# A minibinder for a Hymenobacter STAS/SEC14 domain-containing protein

Target sequence: MSTPTSALLLHNMAGQVIADPAGFLRLNWSTHARTFGETCAMFTTAAAALQRYGWERILVNQLSMRPFTPQEQQWISTVWLPYAVKESHYRFGAVVVASNLLTRLATSYITTSTPELPLRYRSFDREETAISWLLMQSS

Starting binder, 67 residues: MNEFNEEKKRLFSEFLQMVYDSEKKHGRHDDKKLKEAFEYRKKKISEAKSRRELFRFFEEFVKFLSQ

Folding the sequences together gives this model.
């Protein structure tokens, strides 16, 4: 019997978008410098994948991530996040946070700028606890 | 479709410009091909009839950059 495997949906300098057979997407952010377009590609790929698979869950790994720039923060909060929630049915986000304060603050700005969206978003120190929480969520 | 969404068209055009400027600065694409792809999507965004079309045309430009 074969075991379901993850599918790589995008790999660029910003990171990877992976479909996990447990029914959620993984956004793994790299340590490398990235362009604004590469950041946008990570997110647009994720939104398209949620819609295609009928999924509601994203695990975001920011452990090695360079902080979101103000430009990225604005685009994510005003364009991508409303679209993902409303059109791709994004509902549950778990973030494995970097120890880097600037990365945590940039991420916090995005989530606090959109309090009216029906999105549950929570930060974790470890991937295993993030996945456990993510899989326990239901609409 | 009367008074709303002109602000959204402007917002998407501004972000499309930001993506273009970032890619031009990094020099990863042929300048002419990049400008042609950008101008095409800028026009499509200005002609868009829905929020889904706005996002789709933006996404198409971003996808072009991955090629």
């Amino acid at each position: 019997m074969s075991t379901p495997t993850s599918a790589l949906l995008l790999h660029n300098m910003a990171g990877q978008v992976i479909a996990d057979p447990a029914g959620f997407l993984r956004l793994n952010w790299s340590t490398h410098a990235r362009t604004f377009g590469e950041t946008c590609a990570m997110f647009t790929t994720a939104a398209a994948a949620l819609q295609r698979y009928g999924w509601e869950r994203i695990l975001v790994n920011q452990l090695s991530m360079r902080p979101f720039t103000p430009q990225e923060q604005q685009w994510i909060s005003t364009v991508w996040l409303p679209y993902a929630v409303k059109e791709s049915h994004y509902r549950f986000g778990a973030v494995v946070v970097a120890s880097n304060l600037l990365t945590r603050l940039a991420t916090s700005y995005i989530t606090t700028s959109t309090p009216e969206l029906p999105l549950r978003y929570r930060s974790f120190d470890r991937e295993e606890t993030a996945i456990s929480w993510l899989l326990m969520q239901s609409s | 479709m009367n008074e709303f969404n002109e602000e959204k068209k402007r917002l998407f055009s501004e972000f499309l410009q930001m993506v273009y400027d970032s890619e031009k600065k990094h020099g990863r694409h042929d300048d002419k091909k990049l400008k042609e792809a950008f101008e095409y999507r800028k026009k499509k965004i200005s002609e868009a009839k829905s929020r889904r079309e706005l996002f789709r045309f933006f996404e198409e430009f971003v996808k072009f950059l991955s090629q």

The site on this Hymenobacter protein is mostly helical. On one side, the target's loop residues R34 and T35 lead into a helix bearing F36, G37, E38, C40, A41 and T44. On the other lie Q71, Q74, W75, T78, V79, W80, Y83, K86 and E87. The binder meets this surface with helices 1 and 3 and one loop residue.

All structures and outcomes here are computed, and none has been checked by experiment. Each variant is built from and compared with the parent, meaning the best design up to that point.

## The aromatic centre and its surroundings

The first variant is F15M/F55V. Binder F15 lies against the target's F36, Q74, W75 and V79, while binder F55 covers T44, V79, W80 and Y83. The result is a far poorer predicted binder, with no dependable placement on the target. Two broad rings give way to a flexible chain and a short branched one, which probably leaves the hydrophobic centre underfilled, though the two effects cannot be separated.

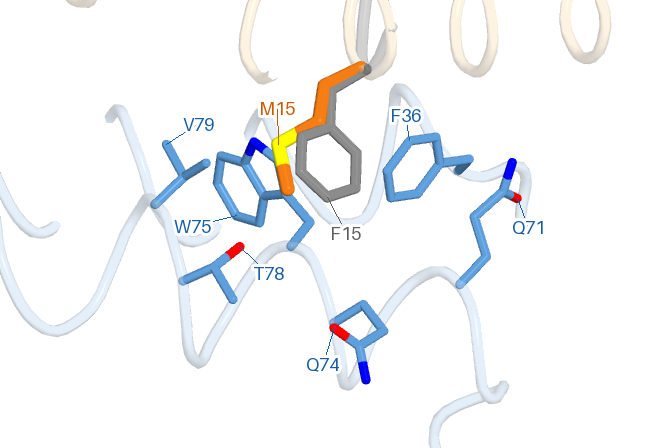
Binder F15M, laid onto the parent's pose near target F36, Q74, W75 and V79, with the old side chain gray, the new one orange and target residues blue. Dashes in these pictures mark polar contacts in a single prediction; the text goes by what most predictions agree on, which may be fewer bonds.

R28A/R52Y replaces two binder arginines that form salt bridges, R28 with the target's E38 and R52 with its E87. The modelled interface deteriorates sharply, and the binding mode becomes uncertain. Neither alanine nor tyrosine carries a positive charge, so the loss of one or both charge pairs is a likely cause.

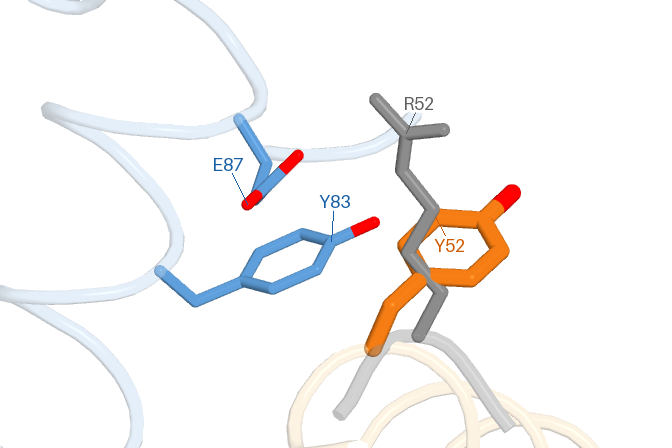
Binder R52Y beside target Y83 and E87.

In M18S/V62W, the outgoing methionine touches the target's F36 and Q71, and the valine sits against its C40 and A41. This is a much poorer predicted binder, and it finds no reliable position. Serine offers little nonpolar surface to F36, while tryptophan may be too large for the space over A41. Either could be responsible.

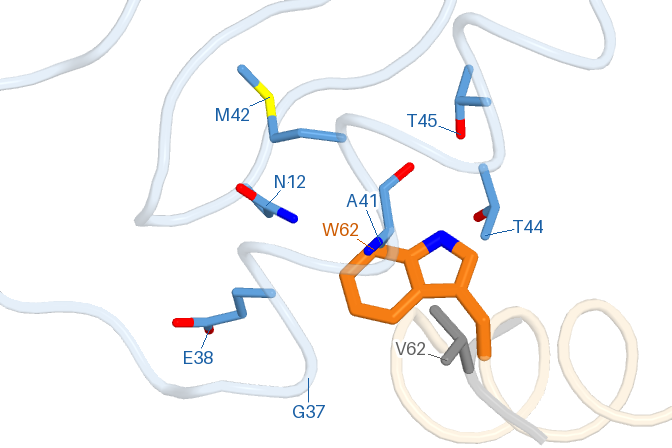
Binder V62W, laid onto the parent's pose near target G37, E38, A41 and T44.

## Around target T35 and the ends of helix 1

E23Q/H26T alters two binder neighbours of the target's T35: E23 hydrogen-bonds to it and H26 rests against it. The modelled interface holds about level, and the parent is kept. Q23 retains the hydrogen bond, T26 only grazes T35, and binder V19 picks up contact with target G37. The bond apparently does not require a negative charge, and the histidine contact seems dispensable in this combination.

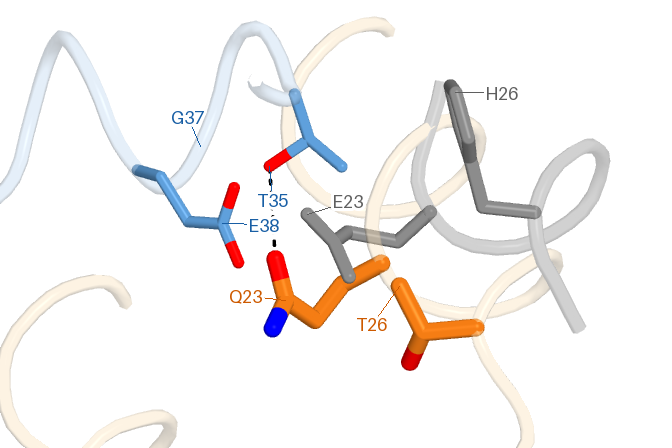
Binder E23Q/H26T with target T35, G37 and E38.

E23Y/E59K again replaces the hydrogen-bond partner of target T35, along with a binder glutamate that leans on target T44. Predicted binding falls steeply, leaving no trustworthy arrangement to inspect. Tyrosine may not fit where glutamate and glutamine do, but the charge reversal at 59 could also account for the loss.

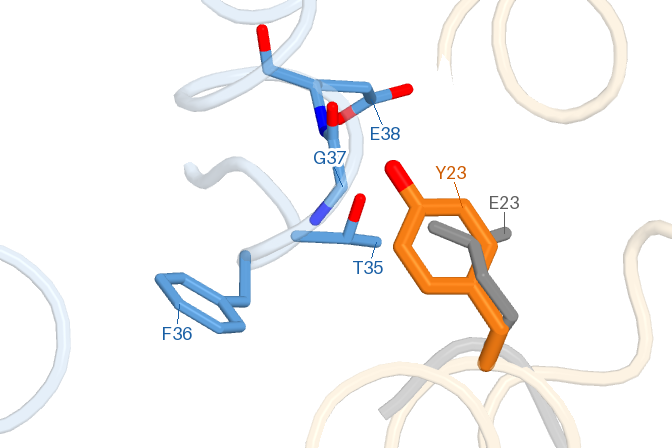
Binder E23Y, laid onto the parent's pose near target T35, F36, G37 and E38.

Next comes L11R/S22E. Binder L11 contacts the target's V79, and S22 only just reaches its T35 and F36. The variant is a better predicted binder and becomes the parent. R11 hydrogen-bonds to target T78, while E22 lies along T35 and hydrogen-bonds to the backbone of F36. Binder V19 also gains contact with target G37. The longer side chains plausibly reach polar partners that the old ones could not, with glutamate well suited to accept a bond from a backbone NH near the start of a helix. How the gain divides between the two replacements is unknown.

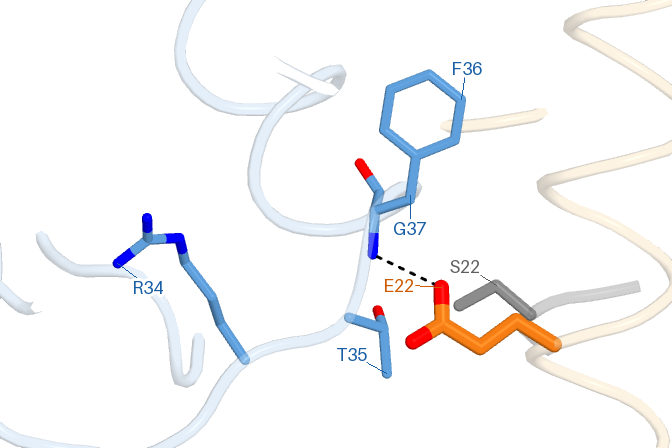
Binder S22E with target R34, T35, F36 and G37.

E22N/F55L changes that glutamate, with its hold on target T35 and F36, and the phenylalanine that in this parent contacts target T44, A47, W80 and Y83. A large deterioration of the modelled interface follows, and the binder's position can no longer be trusted. Asparagine is neutral and shorter than glutamate, and leucine lacks a flat ring, so contact may suffer at both places.

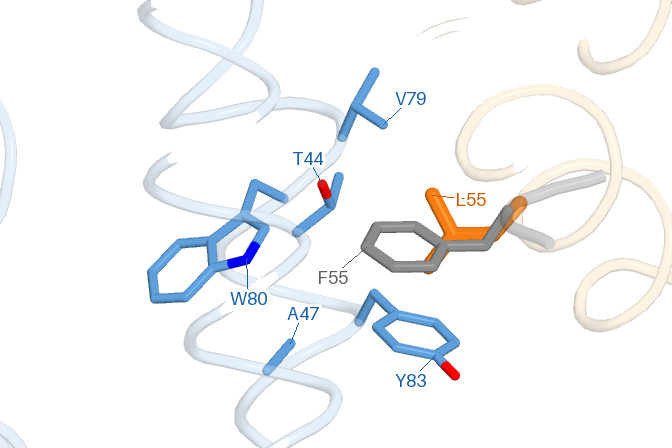
Binder F55L among target T44, A47, V79, W80 and Y83.

E22K changes only the residue that lies along target T35 and bonds to the F36 backbone. It makes a far poorer predicted binder. K22 merely brushes F36, with both the hydrogen bond and the T35 contact gone. Lysine cannot accept a hydrogen bond, and its positive charge is probably unwelcome near the start of the target helix and R34.

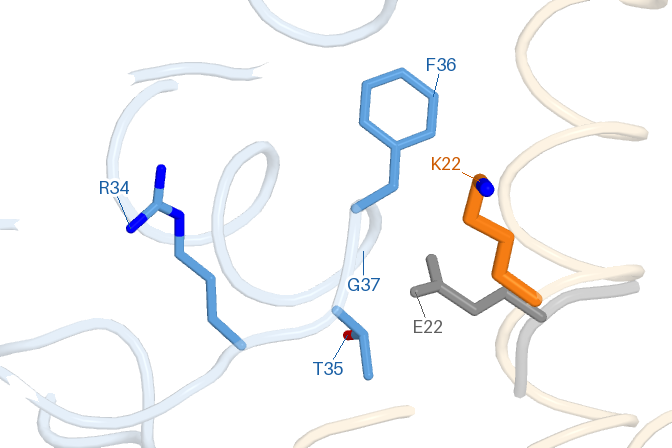
Binder E22K with target R34, T35, F36 and G37.

## The edges of the site

S66Y replaces a serine near the binder's C-terminus that hydrogen-bonds to the target's N12. Predicted binding is essentially unchanged, so the serine stays. Y66 lies over target G37, E38 and A41 and hydrogen-bonds to T35 and the E38 backbone. However, the N12 bond is gone, and binder E23 loses its close packing against T35. These gains and losses may cancel.

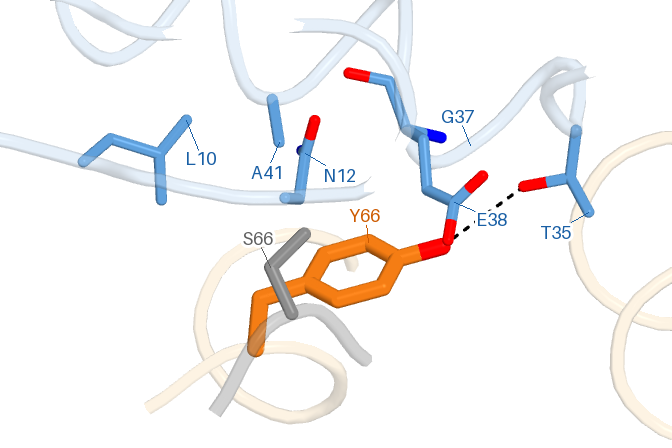
Binder S66Y near target N12, T35, G37, E38 and A41.

In E23D/F55H, the glutamate both bonds to and rests against target T35, and the phenylalanine sits among target T44, A47, W80 and Y83. The modelled interface deteriorates badly, and no convincing complex emerges. Aspartate may fall short of T35, and histidine brings a smaller, polar ring to a largely hydrophobic patch. The pairing hides how much each matters.

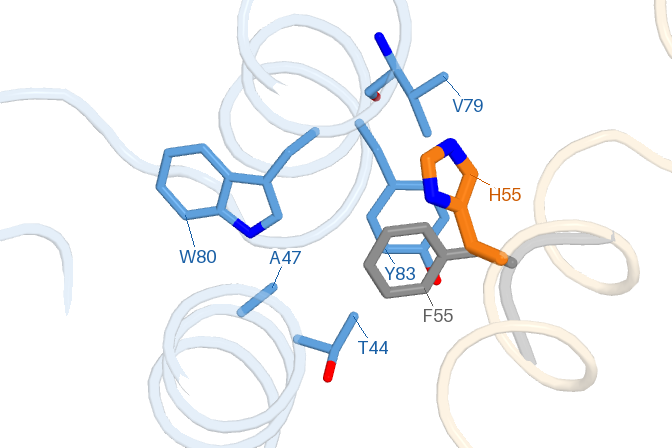
Binder F55H, laid onto the parent's pose among target T44, A47, V79, W80 and Y83.

R51K exchanges one positive side chain for another where, in this parent, the arginine forms a salt bridge with target E87. The variant is neither a better nor a poorer predicted binder and is not kept. K51 makes no consistent contact with the target, which suggests that this particular bridge contributes little.

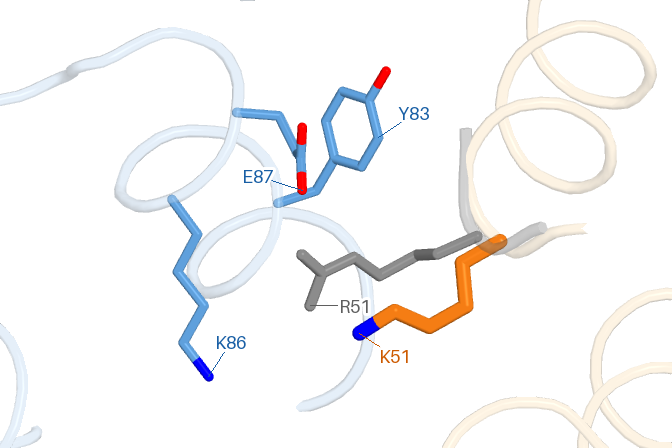
Binder R51K near target Y83, K86 and E87.

V19F/R51D changes the same arginine together with a binder valine that sits against target F36 and G37. Here the modelled interface is much worse, and the placement of the binder is doubtful. A phenyl ring may not fit so close to the target backbone at G37. Aspartate could also repel target E87, a penalty that lysine would not incur.

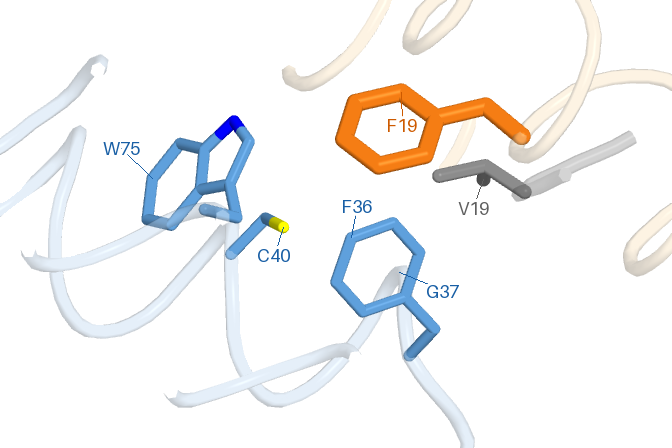
Binder V19F near target F36, G37, C40 and W75.

## Packing against the target helices

M18H replaces a methionine whose contact in this parent is target F36. The modelled interface is about as good as before, and methionine is retained. H18 keeps the F36 contact and both touches and hydrogen-bonds to target Q71, while binder E23 loses its packing against T35. The position seems to accommodate a polar ring, but the extra bond brings no net gain.

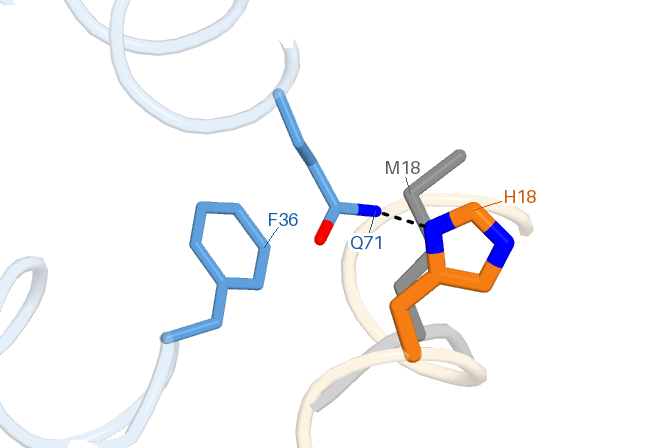
Binder M18H with target F36 and Q71.

E3Q/F15L pairs a change at E3, which has no regular target contact, with one at F15, the binder ring lying across target F36, Q74, W75 and V79. The outcome is a far poorer predicted binder whose position is unresolved. F15L is the likelier cause, since leucine, like methionine, would cover less of this aromatic surface. An indirect effect of E3Q is not excluded.

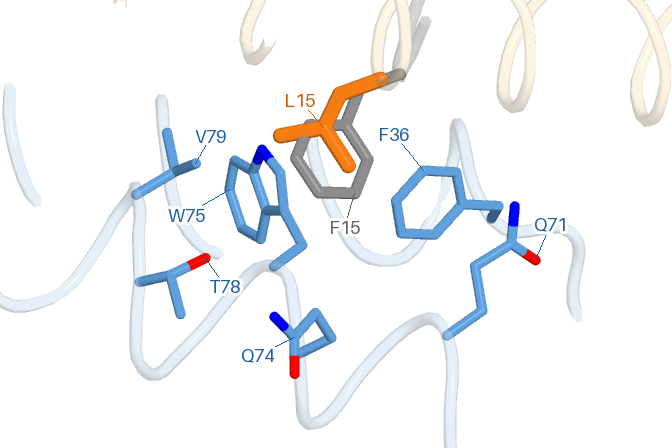
Binder F15L near target F36, Q74, W75 and V79.

V62I adds one methylene to the binder side chain facing target C40 and A41. The modelled interface improves, and this variant becomes the parent, carrying L11R/S22E with it. I62 touches the same two residues, and binder E23 gives up its packing against T35 while keeping the hydrogen bond. With no new partner to explain the gain, a snugger fit is the likely reason. These small target side chains may leave room for isoleucine, though perhaps not for tryptophan.

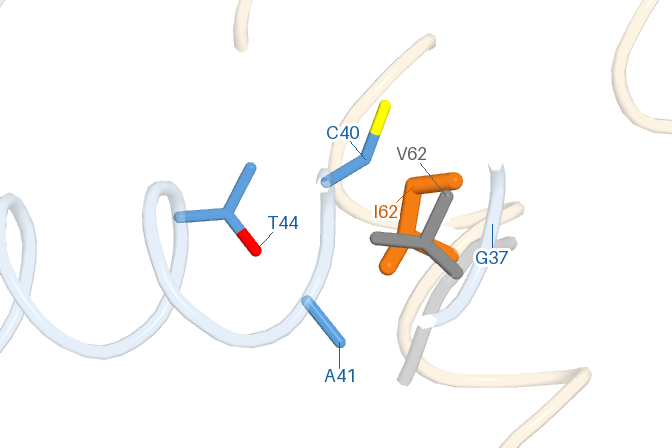
Binder V62I with target G37, C40, A41 and T44.

## Positions facing target F36 and V79

E22F puts a phenyl ring in place of the glutamate that lies along target T35 and bonds to the F36 backbone. Predicted binding drops heavily, with no credible placement of the binder. Phenylalanine cannot make that bond. Since the starting serine also lacks it, the ring's bulk probably adds to the damage.

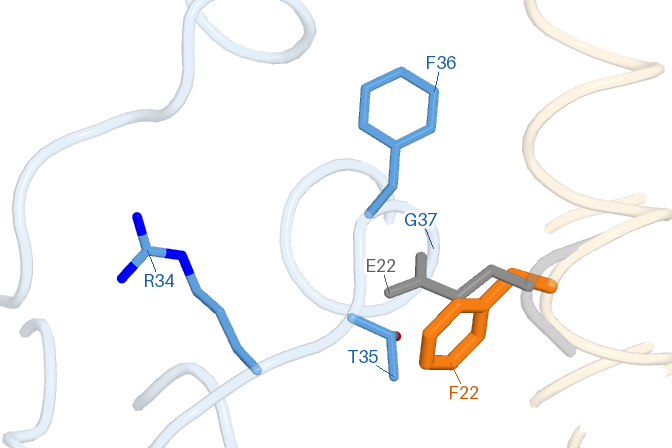
Binder E22F near target R34, T35, F36 and G37.

E22Y/F55Y introduces tyrosine both at that glutamate and at the binder phenylalanine, which now contacts target T44, V79, W80 and Y83. Again the variant is a much poorer predicted binder. Y22 touches T35 but makes no backbone bond, and Y55 keeps V79, W80 and Y83 but loses T44. Binder E23 and H26 also lose their hold on T35. A bulky residue at 22 plausibly unsettles this end of helix 1, as with E22F, so the cost of the added hydroxyl at 55 remains unclear.

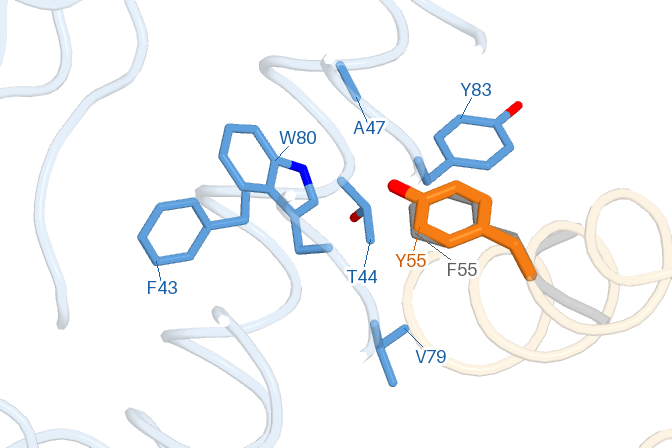
Binder F55Y among target F43, T44, A47, V79, W80 and Y83.

F12Y adds a hydroxyl to a binder ring that rests against target V79. The modelled interface shows no real change, and the parent stands. Y12 keeps the V79 contact and gains no partner, so the shared ring probably does the work.

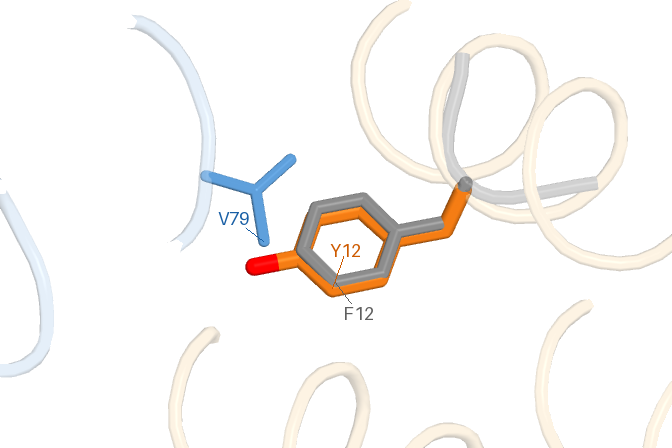
Binder F12Y beside target V79.

## What the target wants from a binder

The best design carries L11R/S22E/V62I. It is a far better predicted binder than the starting design, and its interface is modelled with confidence.

Final sequence: MNEFNEEKKRRFSEFLQMVYDEEKKHGRHDDKKLKEAFEYRKKKISEAKSRRELFRFFEEFIKFLSQ

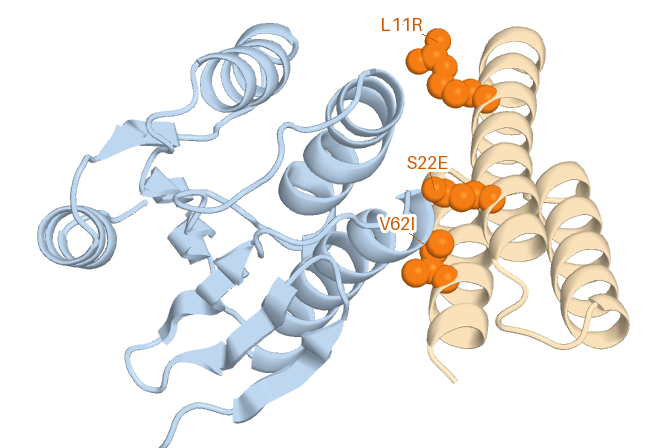
The final complex, with the target pale blue, the binder pale orange and the side chains that differ from the start shown as orange spheres.

The predictions favor a hydrophobic centre, with binder F15 against target F36, W75 and V79, F55 against T44, V79, W80 and Y83, and F58 against C40 and W75. Every variant that changes F15 or F55 is a far poorer predicted binder, although each has a second replacement, and F58 is untested. Around these rings, modest aliphatic side chains appear to fit: valine at binder 19 and, with direct support from a single replacement, isoleucine at 62. Large aromatics at those two positions are best treated with caution.

At target T35 and the F36 backbone, the predictions favor glutamate at binder 22 and argue against lysine or an aromatic ring there. Position 23 can hydrogen-bond to T35 as glutamate or glutamine. Binder R28 and R52 are worth keeping opposite target E38 and E87, though they are only tested together. R11 arrives alongside E22, but its bond to target T78 does not persist in the final model, so its own value is uncertain.

There is more latitude at the margins, where F12Y, M18H, R51K and S66Y each leave predicted binding about the same. Extra contacts there yield no computed advantage, and the predictions instead favor a closely fitted centre with a backbone hydrogen bond beside target T35.